Client: The target is a GDP-mannose mannosyl hydrolase from Bacillota.

Target sequence: MEKRCYPSQPLVGVGAVVVREEKLLLVRRGKPPSPGLWSLPGGAQETGETLPRAVEREVYEECGLIIAAGPPIAVLDSIYTDNRGRVKYHYVLIDFWAEYRGGSLNPADDATAACWVPLPKIADYPLTSGLKELLAEWGLLGGIPASPPTGVVYRTIGGQSL

Starting binder: SEEKRERLEEIEDKADDLGPSLKIILESERELDKEEEEAGAGESEEKRERRREKRELIEEAAEEALKFAAEIARELIEVINQ

A model of the two together, with the target as the first chain:
């Protein structure tokens, strides 16, 4: 994405936590900052778009699935610096609990694969930095999902590009 | 030229983004190797199969990173040629 690198101001992004039949929806990324690693589906908010619409649109574009956005459950500062100390990526990410409504997996756009991953197997996947900790905080790594989290966690995610 | 310098810097930036993904992939493989070395003859077949499945996921991640690396290399060749 042309405007994602060295932005003049933070960009707003969204991600979806979609749990269905004790599986979590994950996508494999094809593009920076984490090519090859698995993450929540999501992407940048567009001008004029609400956050719930952004997350529903991104899941459809990346996975072919129709979801209904529920409550926000996390706000993240995702900040990556280069080896010269400049901010290369900065997203404010809002993650939403979401409900599956229809469609069949069809990975596309920035996703090179999409999968319903059984909750007990999530930790087997090579995940983007910080995601495993968030999933644990949400109770998803215990293998039995709780109801949606009752609140919004805050985290910083990031590092230095090598 | 100034345009060529900017293109080369952009290519370098993409290459720098590859490093963190490769580091996570390498660390994941090292963890699996350590797990296998510490396993005894009494390890269950279920645990061996799950470790095999984890290696497949790591290999897939590396293959995706390789595709990204190939894109960088092709772009560099274009800049070198004009």
């Amino acid at each position: 994405m042309e405007k994602r690198c060295y932005p003049s101001q933070p960009l707003v992004g969204v991600g979806a936590v979609v749990v269905r039949e004790e599986k979590l929806l994950l996508v494999r990324r094809g593009k920076p900052p984490s090519p090859g690693l698995w993450s929540l589906p999501g992407g940048a908010q567009e001008t004029g778009e609400t956050l719930p619409r952004a997350v529903e649109r991104e899941v459809y574009e990346e996975c072919g699935l129709i979801i209904a956005a529920g409550p926000p459950i996390a706000v993240l500062d995702s900040i990556y610096t280069d080896n010269r100390g400049r901010v290369k990526y900065h997203y404010v990410l809002i993650d939403f609990w979401a409900e599956y409504r229809g469609g069949s997996l069809n990975p596309a756009d920035d996703a090179t694969a999409a999968c319903w991953v059984p909750l007990p197997k999530i930790a087997d996947y090579p995940l983007t930095s910080g995601l495993k900790e968030l999933l644990a905080e949400w109770g998803l790594l215990g293998g039995i999902p709780a109801s949606p989290p009752t609140g919004v966690v805050y985290r910083t995610i990031g590092g230095q590009s090598l | 030229s100034e345009e060529k310098r900017e293109r080369l810097e952009e290519i370098e930036d993409k290459a720098d983004d590859l490093g963190p993904s490769l580091k996570i992939i390498l660390e994941s493989e090292r963890e699996l190797d350590k797990e296998e070395e510490e396993a005894g003859a009494g390890e269950s077949e279920e645990k061996r199969e799950r470790r095999r499945e984890k290696r497949e996921l790591i290999e897939e991640a590396a293959e995706e990173a390789l595709k990204f690396a190939a894109e960088i290399a092709r772009e560099l060749i274009e800049v070198i040629n004009q």

Consultant: All structures and binding effects here are predictions, and none of these binders has been made or tested.

Client: What does A61Y, in the binder's second helix, do?

Consultant: The variant is far less likely to bind, by the model. Binder A61 only grazes target G36 and P126, and with tyrosine there the binder cannot be placed reliably. The gap is probably too narrow for an aromatic ring. The starting design remains the baseline, the design each variant is compared with.

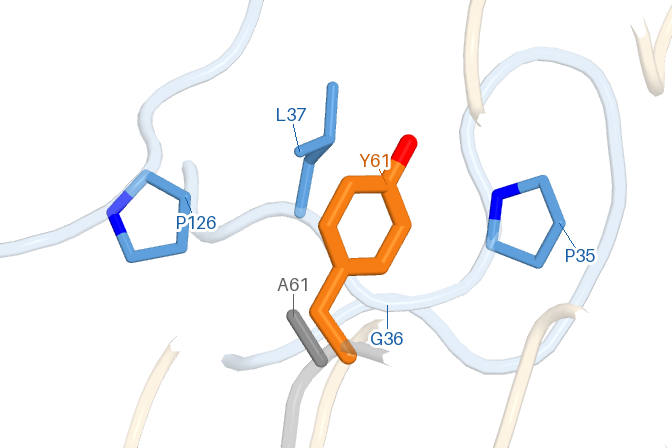
A61Y beside target P35, G36, L37 and P126, with the old side chain gray, the new one orange and target residues blue. Throughout, dashed lines are the polar contacts of just the one model drawn; a bond that most other predictions lack is treated as absent in the text.

Client: And E64T, further along that helix?

Consultant: Predicted binding is about the same. Binder E64 forms a salt bridge with target R28 and rests against R28, G36 and T112. Threonine gives up the charge pair and T112, but it hydrogen bonds to R28 and still touches G36, which may be compensation enough. The baseline keeps E64.

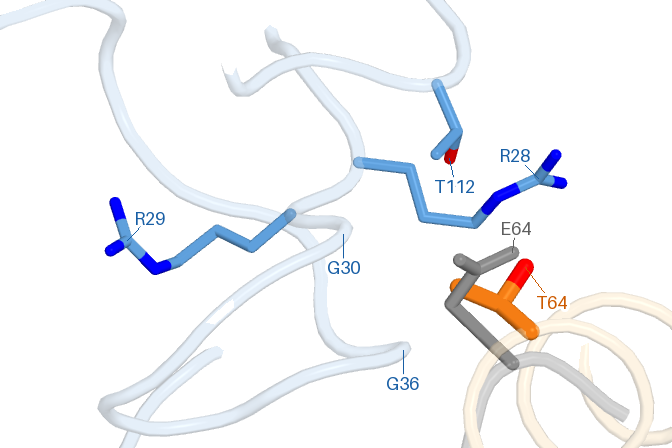
E64T with target R28, G36 and T112.

Client: What about A73L, also in the second helix?

Consultant: This variant is predicted to bind more tightly, and it becomes the baseline. Neither alanine nor leucine has a lasting contact with the target, and elsewhere binder S21 stops packing against target L37, so the contacts do not explain the gain. Leucine might improve the binder's internal packing, but that is conjecture.

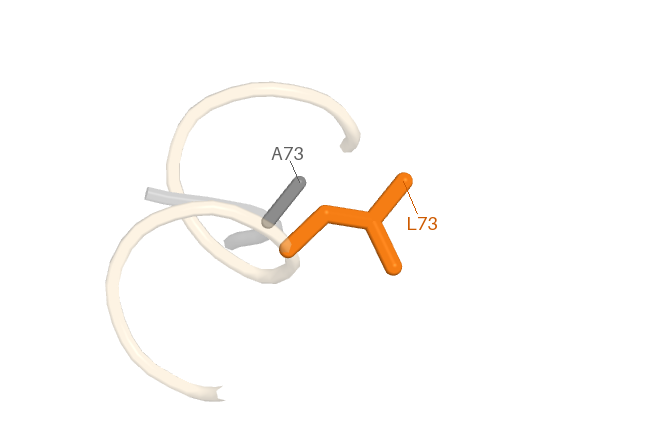
A73L, with no target residue near enough to draw.

Client: How does S21Y, in the first helix, fare?

Consultant: The predicted effect is strongly negative, so serine stays. Binder S21 lies against target S34 and P35 and hydrogen bonds to the P35 backbone. With tyrosine, no dependable arrangement of the complex emerges. Both side chains carry a hydroxyl, but tyrosine holds it at the far end of a ring, presumably overshooting the backbone and crowding the loop.

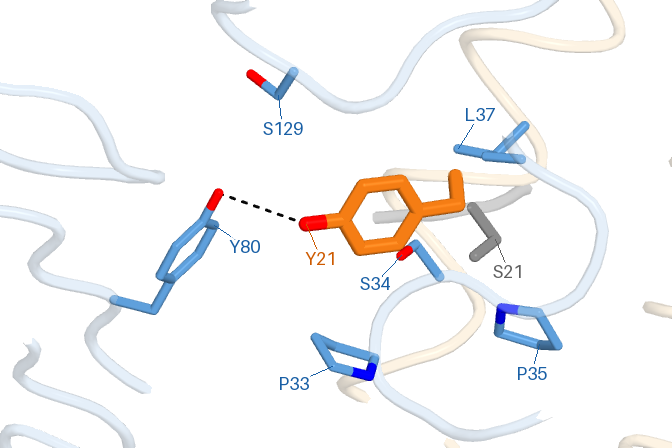
S21Y among target P33, S34, P35 and L37.

Client: Back at binder position 61, what does A61S do?

Consultant: Predicted binding is stronger. In the baseline, binder A61 simply rests on target G36. Serine hydrogen bonds to the G36 backbone and packs against target P126, while binder I25 gains contact with target L37. Taken with the tyrosine result, this suggests a tight space with room for a small hydrogen-bonding group. A61S joins A73L in the baseline.

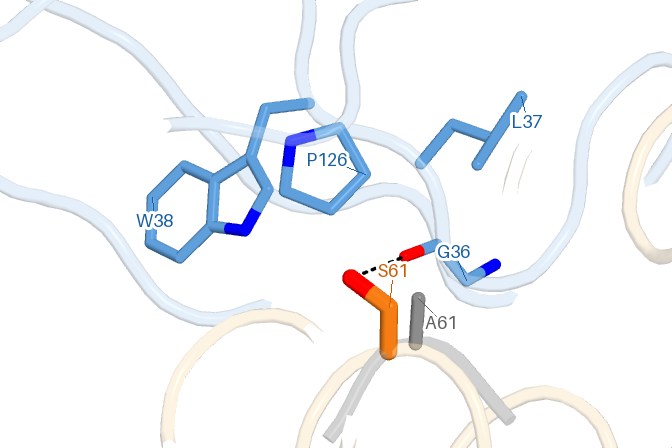
A61S with target G36, L37, W38 and P126.

Client: What happens with D13M, in the first helix?

Consultant: The predicted effect is roughly neutral. Binder D13 hydrogen bonds to target Y6, packs against Y6 and K88, and makes a backbone hydrogen bond to K88. Methionine retains the Y6 packing and the backbone bond but loses the rest, and the salt bridge from binder E12 to target R84 also goes. Those contacts seem dispensable in this design, or else methionine's nonpolar surface offsets them. The substitution is not kept.

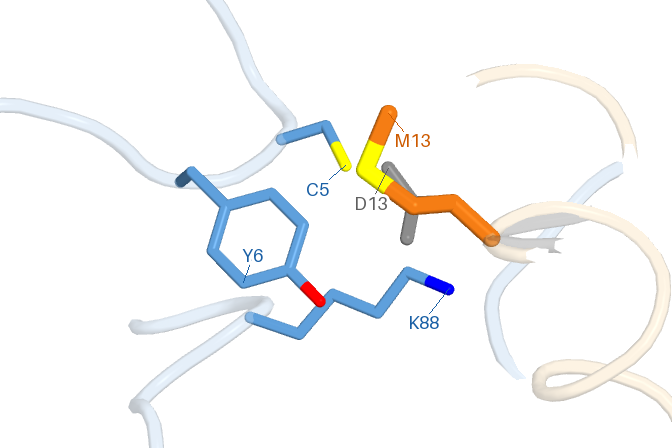
D13M near target C5, Y6 and K88.

Client: And D17F, a helical turn away?

Consultant: By the model, this variant is more likely to bind. Binder D17 packs against target P32 and Y89, with a hydrogen bond to Y89 and a salt bridge to K88. Phenylalanine cannot make those polar interactions, but it keeps the packing and extends it to target P33 and Y80. Proline and tyrosine rings are good partners for an aromatic side chain, which plausibly explains the gain.

The neighbors rearrange too. Binder D13 takes over the salt bridge to target K88 and touches C5, giving up its Y6 packing and its backbone bond to K88. Binder D16 settles against K88, while binder E12 loses its bridge to target R84. The baseline is now D17F/A61S/A73L.

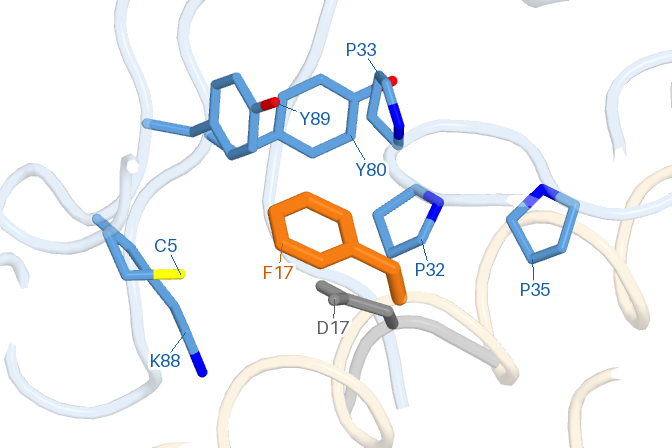
D17F among target P32, P33, Y80, K88 and Y89.

Client: What does R50H do in the second helix?

Consultant: It leaves predicted binding essentially unchanged. Binder R50 hydrogen bonds to the backbone of target P120 and forms a salt bridge with D124, both in a target helix. The shorter histidine lets go of P120 but packs against D124 and hydrogen bonds to it. A polar partner for that aspartate may be sufficient here. R50 stays in the baseline.

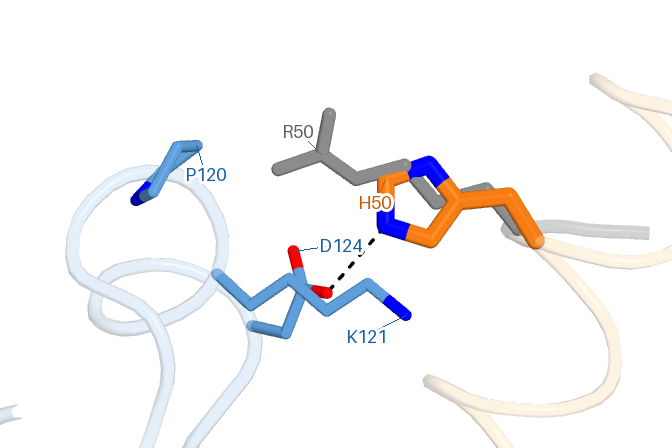
R50H beside target P120, K121 and D124.

Client: How does D13M fare on the present baseline?

Consultant: This time the variant is predicted to bind more weakly, and aspartate is retained. Binder D13 now supplies a salt bridge to target K88, whereas methionine touches only target C5. Binder D16 also stops packing against K88 and meets target S161. Earlier, binder D17 was there to pair with that lysine. With phenylalanine in its place, the charge at position 13 appears to matter more.

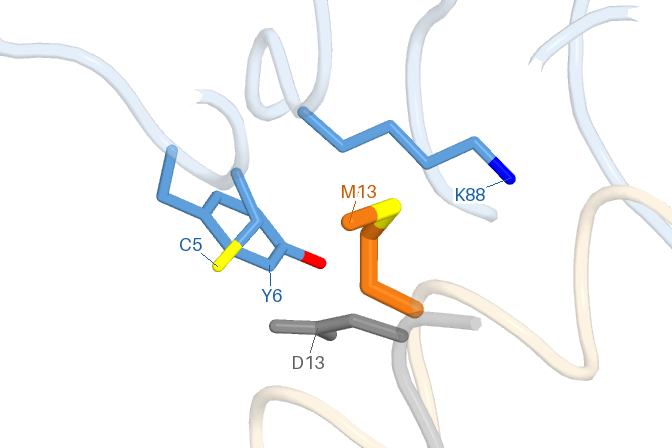
D13M with target C5, Y6 and K88.

Client: What about L57Y, in the second helix?

Consultant: Predicted binding is weaker, so leucine stays. Binder L57 lies against target D124 and Y125, and tyrosine touches the same residues, so the contacts offer no clear reason. Perhaps the branched aliphatic side chain fits that surface better than a longer, flat ring with a polar tip.

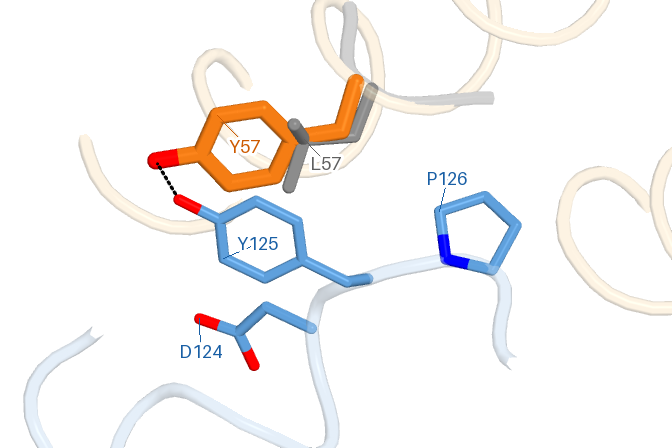
L57Y next to target D124, Y125 and P126.

Client: What is the effect of E64R?

Consultant: The model makes this variant much less likely to bind. Binder E64 pairs with target R28 and packs against G36 and T112, but the arginine variant has no trustworthy placement on the target. The likely cause is that a longer, positive side chain now faces the positive R28, turning attraction into repulsion. The baseline is unchanged.

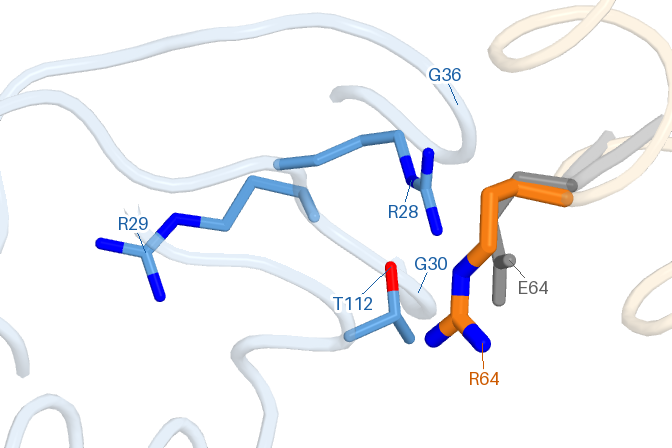
E64R laid onto the earlier design's pose, with target R28, G36 and T112.

Client: And S21W, back in the first helix?

Consultant: The predicted effect is large and negative, and the substitution is dropped. Binder S21 hydrogen bonds to the backbone of target P35 and nestles against P35 and L37. With tryptophan, the model cannot settle on a bound structure. As with tyrosine, the side chain is probably too bulky for a spot where the helix runs so close to the target.

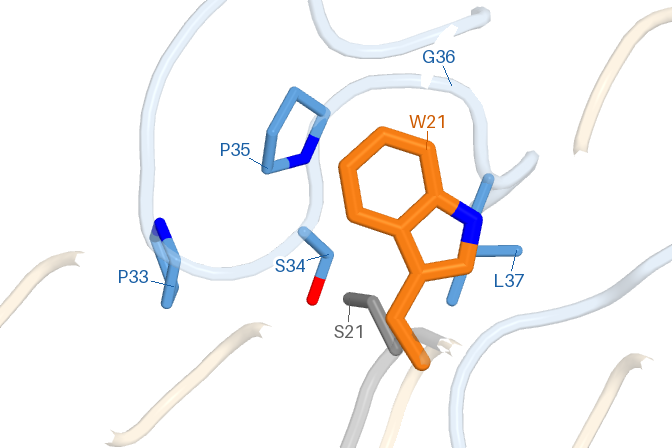
S21W beside target S34, P35, G36 and L37.

Client: What does E64T do on the present baseline?

Consultant: Here predicted binding is far weaker, so E64 stays. The glutamate's contacts with target R28, G36 and T112 disappear, the binder shifts, and threonine lies against target L37 instead. Binder D16 loses its packing on target K88, as does binder S61 on target P126.

When this substitution is neutral, in the starting design, threonine still hydrogen bonds to R28. That suggests that holding R28 is what counts, although the contacts do not show why threonine manages it in only one background.

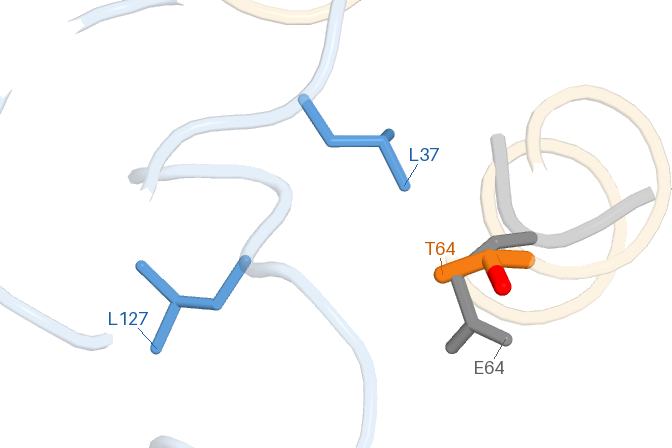
E64T with the old binder laid onto the new pose, near target L37 and L127.

Client: How about F17E?

Consultant: It is predicted to bind more weakly. Glutamate behaves much like the original aspartate, packing against target P32 and Y89, hydrogen bonding to Y89 and pairing with K88, but it lacks phenylalanine's contact with P33 and Y80. Binder D13 loses its salt bridge to K88 and binder D16 its packing there, though binder E64 gains contact with target G30. An acid at position 17 seems to compete for a lysine that already has a partner, while leaving the rings less covered. F17 is kept.

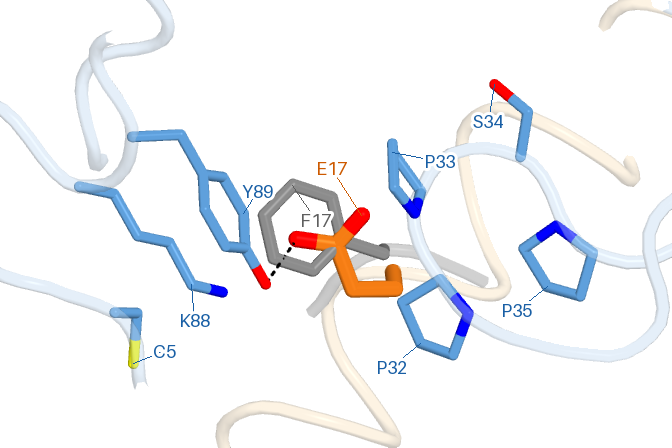
F17E among target P32, P33, K88 and Y89.

Client: And E10Q, earlier in the first helix?

Consultant: The variant is far less likely to bind, by the model, and is not carried forward. Neither glutamate nor glutamine keeps a steady hold on the target, yet the binder adopts a different pose. The contacts do not account for this, and any indirect role for the lost charge is speculation.

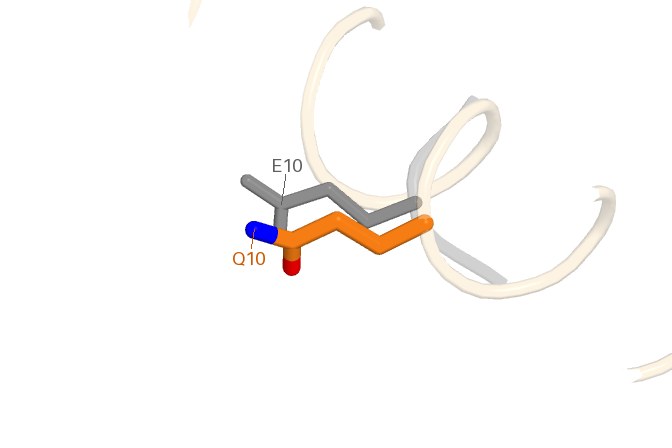
E10Q with the old binder laid onto the new pose and no target residue near enough to draw.

Client: Which design comes out best overall?

Consultant: The one carrying D17F/A61S/A73L. Its predicted binding is far stronger than the starting design's, and its interface is modelled with confidence.

Final binder: SEEKRERLEEIEDKADFLGPSLKIILESERELDKEEEEAGAGESEEKRERRREKRELIEESAEEALKFAAEILRELIEVINQ

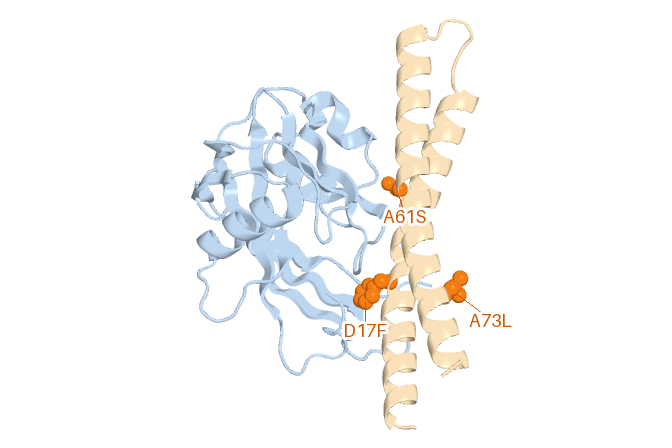
The whole final complex, with the target pale blue, the binder pale orange and the D17F/A61S/A73L side chains as orange spheres.

Client: So what does this target want from a binder?

Consultant: On the binder's first helix, the predictions favor phenylalanine at 17 to cover target P32, P33, Y80 and Y89, with an acid at 13 to pair with target K88. Binder D16 also pairs with that lysine. Position 21 suits a small serine that bonds to the target's P35 backbone.

On the second helix, they favor serine at 61 for the target's G36 backbone, glutamate at 64 for target R28, and leucine at 57 against target D124 and Y125. Position 50 accepts either arginine or histidine as a partner for D124. Away from the contacts, binder L73 and E10 are favored for reasons that remain unclear.

Other binder residues contribute modelled contacts but are never varied: I24 and I25 on target L37, F68 on the target's proline-rich loop, and E53 and K54 paired with target K121 and D124, respectively.

The predictions argue against large aromatics at binder positions 21 and 61, tyrosine at 57, an acid at 17 and arginine at 64. They also favor keeping the acids at 13 and 64, since substitutions tolerated there in earlier designs weaken predicted binding in the final one.